# Fitting a nanobody to a YolD-like protein

How do you grip a surface that mixes large aromatic rings with residues that have almost no side chain? On this YolD-like family protein from Flavobacteriales, short strands set tryptophan and tyrosine among alanines and glycines. A binder has to cover the rings, fit the shallow ground between them and satisfy any polar groups it buries.

Every structure and binding outcome here comes from computation, not from experiment.

The target, possibly one domain of a larger protein: MQEVVKTKPQIIEKELIPQLKFPKELSHVQQEGLMEKLIEATKLGNIDHVKVAIVFEDSEGVKQVETTIWAAGLNYICLKGGMWLPIANIIKIETL

The starting binder, a 112-residue nanobody: EVQLVESGGGLVQAGGSLRLSCVASGIGSSLDFMAWYRQPPGNERDWVATIANEYIFYADSVKGRFTVSRDNAKNTLYLQMNSLEPEDTATYYCWDPDADIWGQGTLVTVSS

Structure prediction before any mutation:
Amino acid sequence: MQEVVKTKPQIIEKELIPQLKFPKELSHVQQEGLMEKLIEATKLGNIDHVKVAIVFEDSEGVKQVETTIWAAGLNYICLKGGMWLPIANIIKIETL
Amino acid sequence: EVQLVESGGGLVQAGGSLRLSCVASGIGSSLDFMAWYRQPPGNERDWVATIANEYIFYADSVKGRFTVSRDNAKNTLYLQMNSLEPEDTATYYCWDPDADIWGQGTLVTVSS
């Protein structure tokens, strides 16, 4: 079992991401192989429009968005609609 | 370190066109993963477009009117803006997410 939050993530709309504040340091253990999973999810999102659940931590706690990943760089991912999420604050991703 | 410089802004009549440039320089600079944003007067920055390798994504409000391109030999990202409307008035910025560097911006004013 991955060491991920015991508390159920707050599901939010991705359009709220620009209003969030992100701490510099993650207080939860990131999913093993997260970068590889983000790259694969980006391919699936671009080719097949596949949505994923993205669990992340902001200044208020653990949240989740459910969307397509458009691009994954070194430090940020771009979500459908042009919202950006720092990879350092991503805990895990899951297929829906 | 990465530096970005936008240019090409100006005053244009509605229906007109402009081409903006974003010149990237410095160690680690790359055009592979970039974005265009704009900030209308008195408003927050709005996403315009993302370029990621061979993929380009546009905000709905500019789709079909704006085109992103790049010239790797000149290390320059372009934003071709056609069919301009007064609501396109804004300062336009390019952003390098991985370097977390913004340009200084270039002002576009579209008069009715």

Numbering runs sequentially along each chain, with no antibody scheme applied.

In the starting model, the binder's Phe33, Tyr37, Thr50, Trp95 and Pro97 gather around the target's Trp84. The binder's Trp47 and Phe57 lie against the target's Trp70, while Asp98 in CDR3 reaches the target loop from Gly73 to Asn75. Each variant is built from and compared with the incumbent, the best design so far.

## Pro97Glu and Asp98Asn

With Pro97Glu and Asp98Asn in CDR3, affinity will probably decrease. Pro97 rests against the target's Tyr76 and Trp84, and Asp98 hydrogen-bonds to the backbone of the target's Leu74 and Asn75. The variant has no reliable pose. A charge beside the rings could be costly, as could a weaker hydrogen-bond acceptor at the loop, but the two effects cannot be separated.

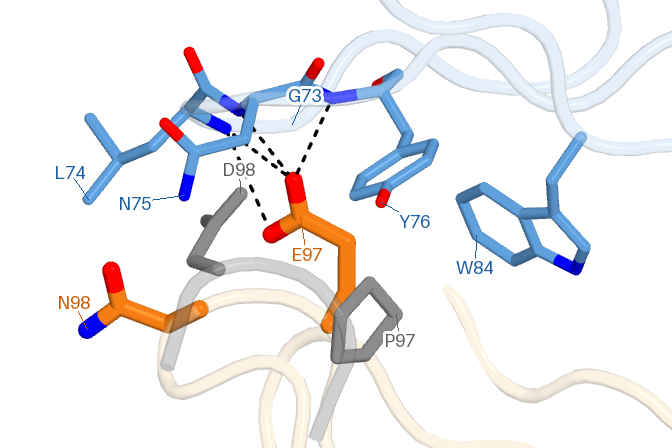
Pro97Glu and Asp98Asn by the target's Gly73 to Tyr76 and Trp84, with old side chains gray, new ones orange and target residues blue. Dashes in these pictures mark polar contacts in a single prediction; a bond that most other predictions lack is treated as absent in the text.

## Tyr55Thr and Trp95Asp

Pairing Tyr55Thr in CDR2 with Trp95Asp in CDR3 gives a probably looser binder than the incumbent. Thr55 fails to keep the tyrosine's contact with the target's Asn46. Asp95 hydrogen-bonds to the target's Trp84 but gives up the tryptophan's packing against that ring and Tyr76, and Asp98 loses part of its hold on the loop. The new bond apparently cannot repay these losses.

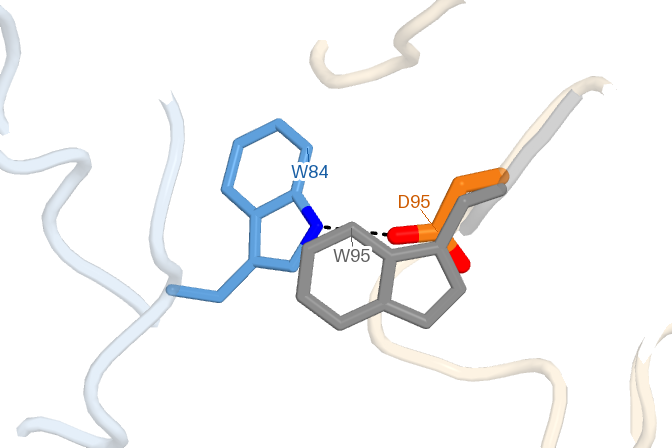
Trp95Asp beside the target's Trp84, with the old binder laid onto the new pose.

## Phe33Arg and Pro97Leu

Carrying Phe33Arg and Pro97Leu, the binder is predicted to attach much less firmly. Phe33, in CDR1, covers the target's Ala71, Ala72, Gly73 and Trp84, and the variant finds no dependable placement. A long cation may suit that largely nonpolar patch poorly, or leucine may crowd the rings that proline touches.

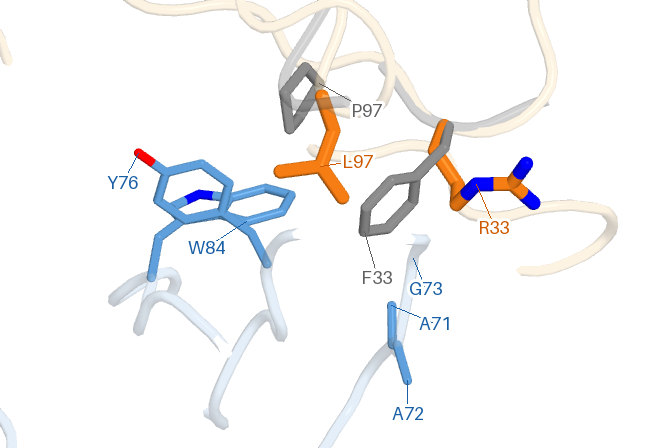
Phe33Arg and Pro97Leu laid onto the earlier pose, near the target's Ala71 to Gly73, Tyr76 and Trp84.

## Pro97Ala

The binder is altered by Pro97Ala alone, and its predicted grip loosens. Alanine still touches the target's Tyr76 and Trp84, but contacts shift elsewhere. Among other changes, the binder's Thr50 gains a hydrogen bond to Trp84, while its Trp47 leaves the target's Trp70 and Gly81. Proline's rigid backbone may help hold this particular pose.

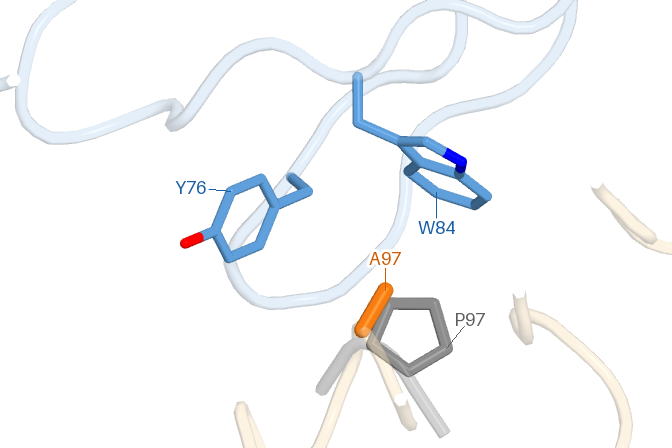
Pro97Ala beside the target's Tyr76 and Trp84.

## Thr50Tyr

One would expect the Thr50Tyr variant to bind far more weakly than the incumbent. Thr50, in CDR2, nestles against the target's Cys78 and Trp84. With tyrosine there, no convincing complex emerges, which suggests that the space is too tight for a ring.

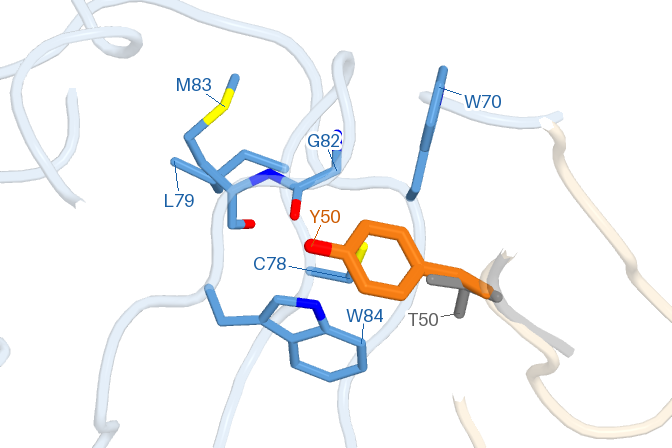
Thr50Tyr laid onto the earlier pose, among the target's Trp70, Cys78, Gly82, Met83 and Trp84.

## Phe57Leu and Pro97Leu

Under Phe57Leu and Pro97Leu, the modelled interface becomes much weaker. The mutations replace the CDR2 ring that meets the target's Trp70 and the proline that meets its Tyr76 and Trp84. Both sites stay hydrophobic, yet the pose is uncertain, so shape may matter more than greasiness.

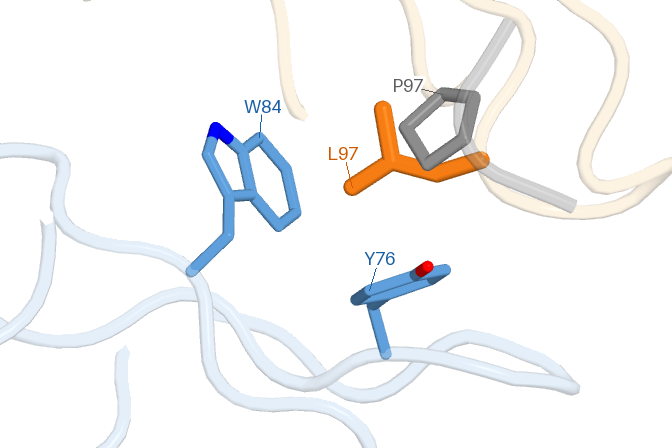
Pro97Leu beside the target's Tyr76 and Trp84.

## Phe57Trp and Pro97Leu

With Phe57Trp and Pro97Leu, affinity will probably fall sharply. A larger ring could offer the target's Trp70 more surface, but again no reliable pose appears. Pro97Leu is common to three large predicted losses, making it a suspect, although it is never tested alone.

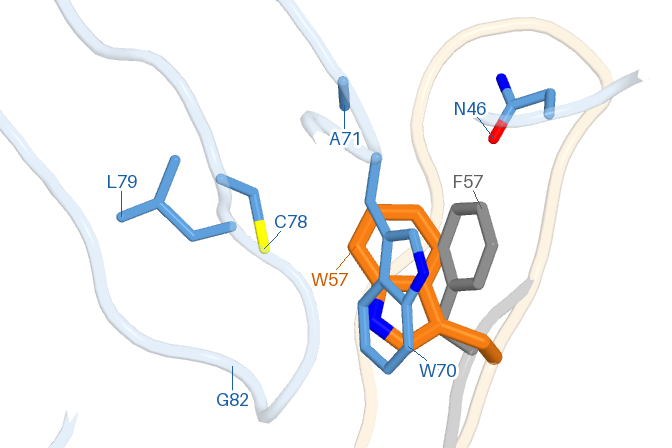
Phe57Trp laid onto the earlier pose, near the target's Asn46, Trp70, Ala71, Cys78 and Gly82.

## Phe33Gln

Phe33Gln is probably tighter than the incumbent. The binder trades a ring spread over the target's Ala71 to Gly73 and Trp84 for an amide that hydrogen-bonds to the backbone of Ala72. Small residues can leave backbone accessible, which may be why a neutral polar group suits this spot.

The binder's Ala52 also reaches the target's Ala71, and its Asp100 gains packing and a hydrogen bond with the target's Tyr76, though Asp98 loses a bond to the Asn75 backbone. This variant becomes the incumbent.

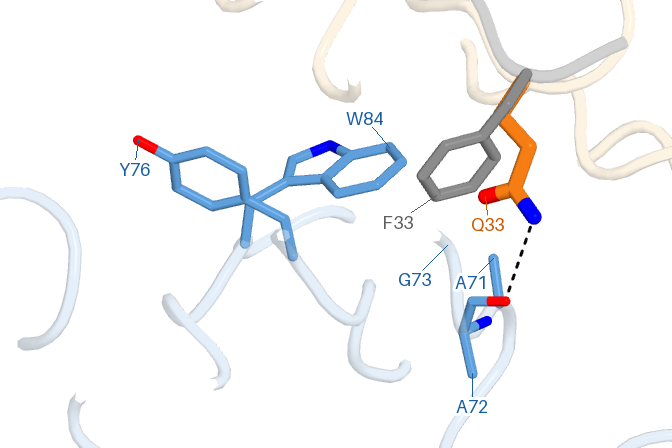
Phe33Gln near the target's Ala71 to Gly73, Tyr76 and Trp84.

## Tyr55His and Ile56Asp

Carrying Tyr55His and Ile56Asp in CDR2, the binder is expected to attach less firmly. Histidine keeps the contact with the target's Asn46, and neither residue at 56 steadily engages the target. The binder's Ala52 slips off the target's Ala71, but the contacts explain little beyond that.

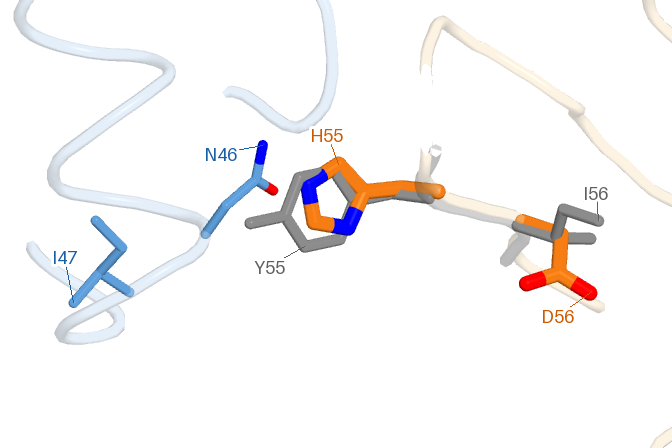
Tyr55His and Ile56Asp near the target's Asn46 and Ile47.

## Ala99Tyr

Ala99Tyr alters CDR3, and the computed grip loosens. Neither alanine nor tyrosine makes lasting contact with the target, but the neighboring Asp100 loses its hydrogen bond to the target's Tyr76. The extra bulk may disturb the loop without adding any interface.

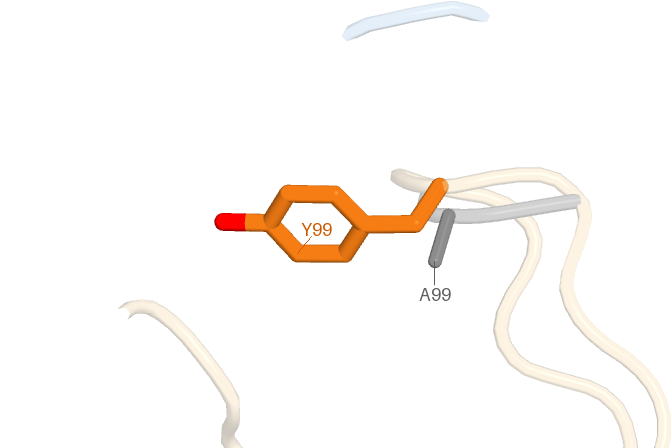
Ala99Tyr, with no target residue close enough to draw.

## Pro97Ala with Gln33 in place

One would expect Pro97Ala to bind far more weakly than the current incumbent. Alanine keeps the target's Trp84 but loses its Tyr76. The binder's Gln33 picks up Trp84 and its Thr50 moves from the target's Cys78 to Gly82, while Trp47 again leaves the target's Trp70 and Gly81. This arrangement, too, seems to depend on proline.

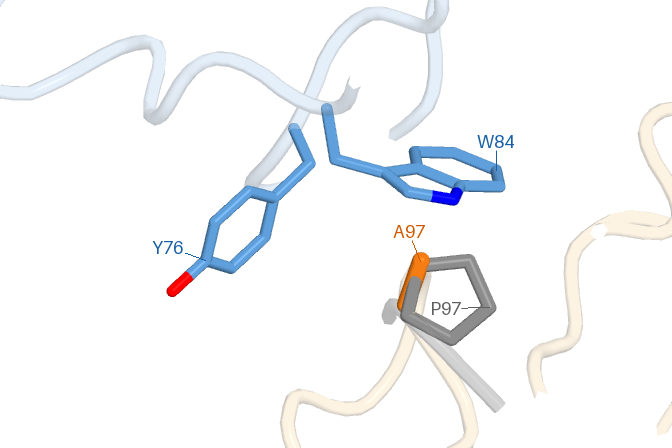
Pro97Ala in the Gln33 design, beside the target's Tyr76 and Trp84.

## Phe57Gly and Asp98Tyr

Under Phe57Gly and Asp98Tyr, the predicted interface becomes stronger. Gly57 only grazes the target's Trp70, Gly81 and Gly82. Tyr98 gives up aspartate's hydrogen bonds to the target loop and lays its ring against Gly73 and Leu74.

The framework shifts as well. The binder's Trp47 moves from the target's Trp70 and Gly81 to its Pro18 and Met83, and the binder's Glu44 forms a salt bridge with the target's Lys21. Removing the ring at 57 may allow this reseating, but neither mutation can be credited alone. Both join Gln33 in the new incumbent.

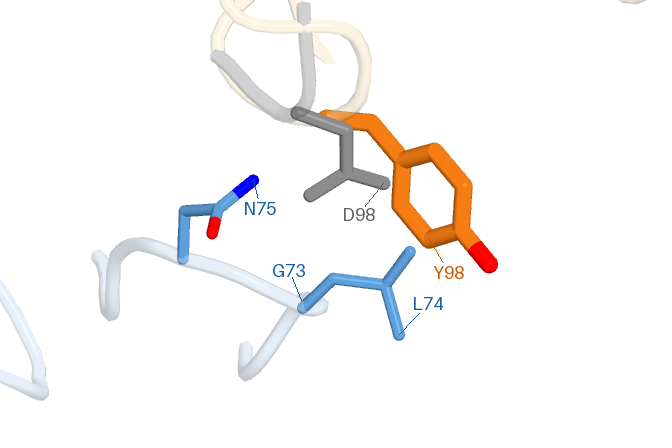
Asp98Tyr beside the target's Gly73, Leu74 and Asn75.

## Gln33Trp and Thr50Ile

With Gln33Trp and Thr50Ile, affinity will probably drop steeply. In this incumbent, Gln33 only brushes the target, whereas Thr50 touches and hydrogen-bonds to both the target's Trp84 and the backbone of its Gly82. The variant has no trustworthy pose. Isoleucine cannot supply those bonds, and tryptophan may add crowding.

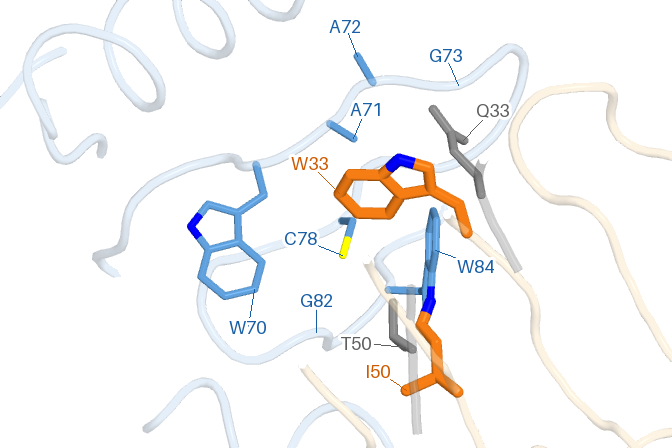
Gln33Trp and Thr50Ile near the target's Ala71 to Gly73, Cys78, Gly82 and Trp84.

## Ile56Thr and Gly57Tyr

Ile56Thr with Gly57Tyr is probably far looser than the incumbent. Both original CDR2 residues merely skim the target's Trp70, yet the variant cannot be placed reliably. The reseated binder may no longer have room for a ring at 57, though threonine could contribute.

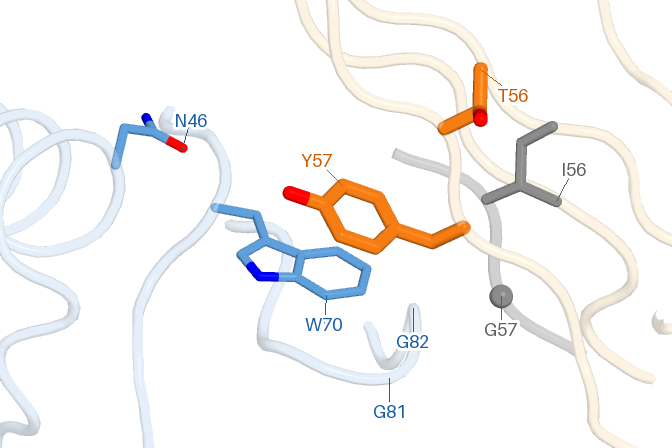
Ile56Thr and Gly57Tyr near the target's Asn46, Trp70, Gly81 and Gly82.

## Tyr55His and Pro97Ala

Carrying Tyr55His and Pro97Ala, the binder is predicted to attach more firmly. His55 preserves the hydrogen bond to the target's Asn46 and the contact with its Trp70 that Tyr55 makes in this pose. Ala97, like proline, touches the target's Trp84. The binder's Ala52 now reaches Trp84 too, and the backbone of its Tyr98 hydrogen-bonds to the target's Asn75.

Both mutations have appeared in variants predicted to be weaker, so context evidently matters. Proline already lacks the contact with the target's Tyr76 here, and may have become dispensable. The pair is carried forward.

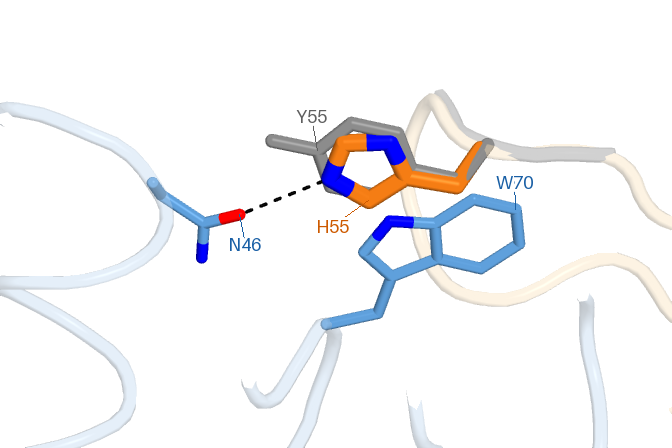
Tyr55His beside the target's Asn46 and Trp70.

## Gly57Trp and Tyr98Glu

Altered by Gly57Trp and Tyr98Glu, the binder loses much of its predicted grip. Trp57 does lie against the target's Trp70 and Gly81, but the binder's Trp47 loses the target's Pro18. Glu98 hydrogen-bonds to the backbone of the target's Leu74 while surrendering tyrosine's packing against Gly73 and Leu74. Either trade could account for the decline.

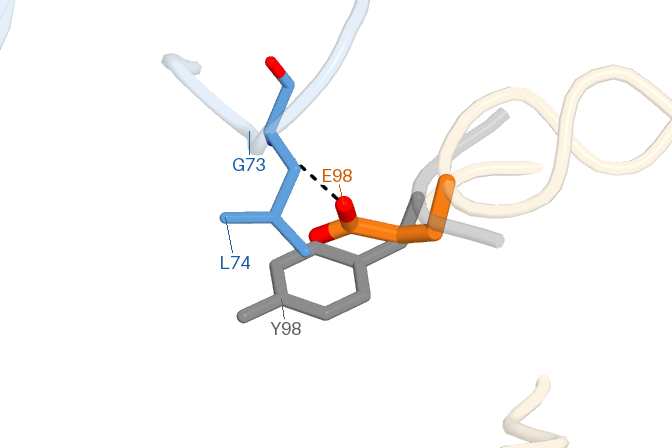
Tyr98Glu beside the target's Gly73 and Leu74.

## Ala35Leu and Ile56Met

One would expect the Ala35Leu and Ile56Met variant to bind far more weakly than the incumbent. Leu35, in CDR1, presses against the target's Trp84, which alanine scarcely reaches, and Met56 stays as marginal as isoleucine. The binder's Ala52 loses Trp84, and its Tyr98 loses the backbone bond to the target's Asn75. Leucine may be propping the surfaces apart.

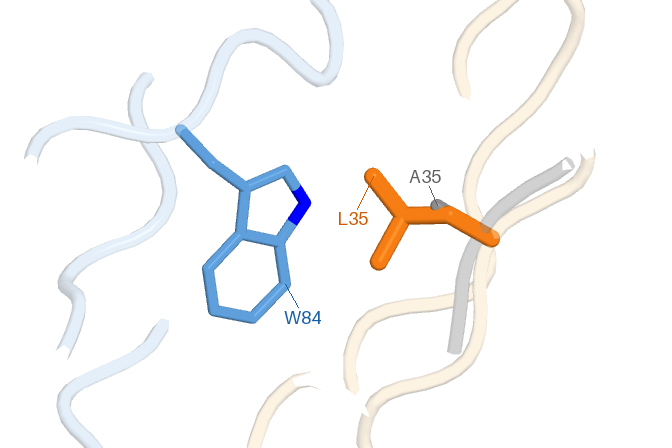
Ala35Leu beside the target's Trp84.

## What this target wants

The best design overall carries Phe33Gln, Tyr55His, Phe57Gly, Pro97Ala and Asp98Tyr. It has a confidently modelled interface and is predicted to bind far better than the start.

Its sequence: EVQLVESGGGLVQAGGSLRLSCVASGIGSSLDQMAWYRQPPGNERDWVATIANEHIGYADSVKGRFTVSRDNAKNTLYLQMNSLEPEDTATYYCWDAYADIWGQGTLVTVSS

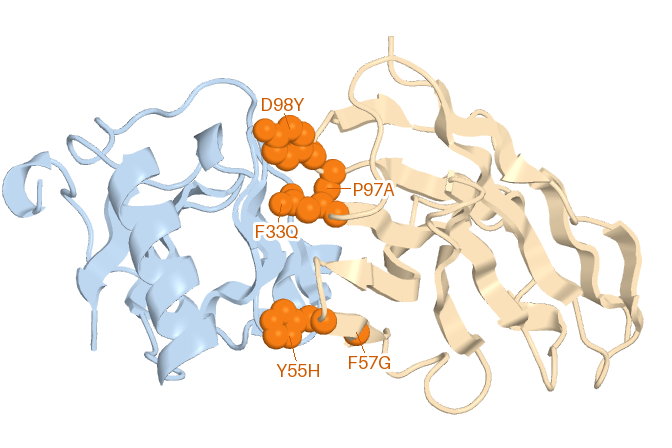
The final complex, with the target pale blue, the binder pale orange and the side chains that differ from the start as orange spheres.

The predictions favor a close fit around the target's Trp84, provided by the binder's Gln33, Thr50, Ala52, Trp95 and Ala97. They favor a neutral amide over phenylalanine at 33, a small hydroxyl side chain at 50 that can also bond to the target's Gly82 backbone, and a large aromatic at 95 that also covers the target's Tyr76 alongside Asp100. Position 97 does best compact, with alanine succeeding only alongside His55 in the reseated design.

At the edges, the favored binder has a hydrogen-bonding ring at 55 for the target's Asn46 and Trp70, and tyrosine at 98 against the target's Gly73 and Leu74, paired with glycine at 57. From the framework, Trp47 covers the target's Pro18, Gly82 and Met83, and Glu44 meets its Lys21.

The predictions argue against a ring at 50 or 99. With less certainty, since these mutations come in pairs, they also discourage bulk at 35 and 97, charge at 33, 95 and 97, and restoring a ring at 57 once the binder has shifted.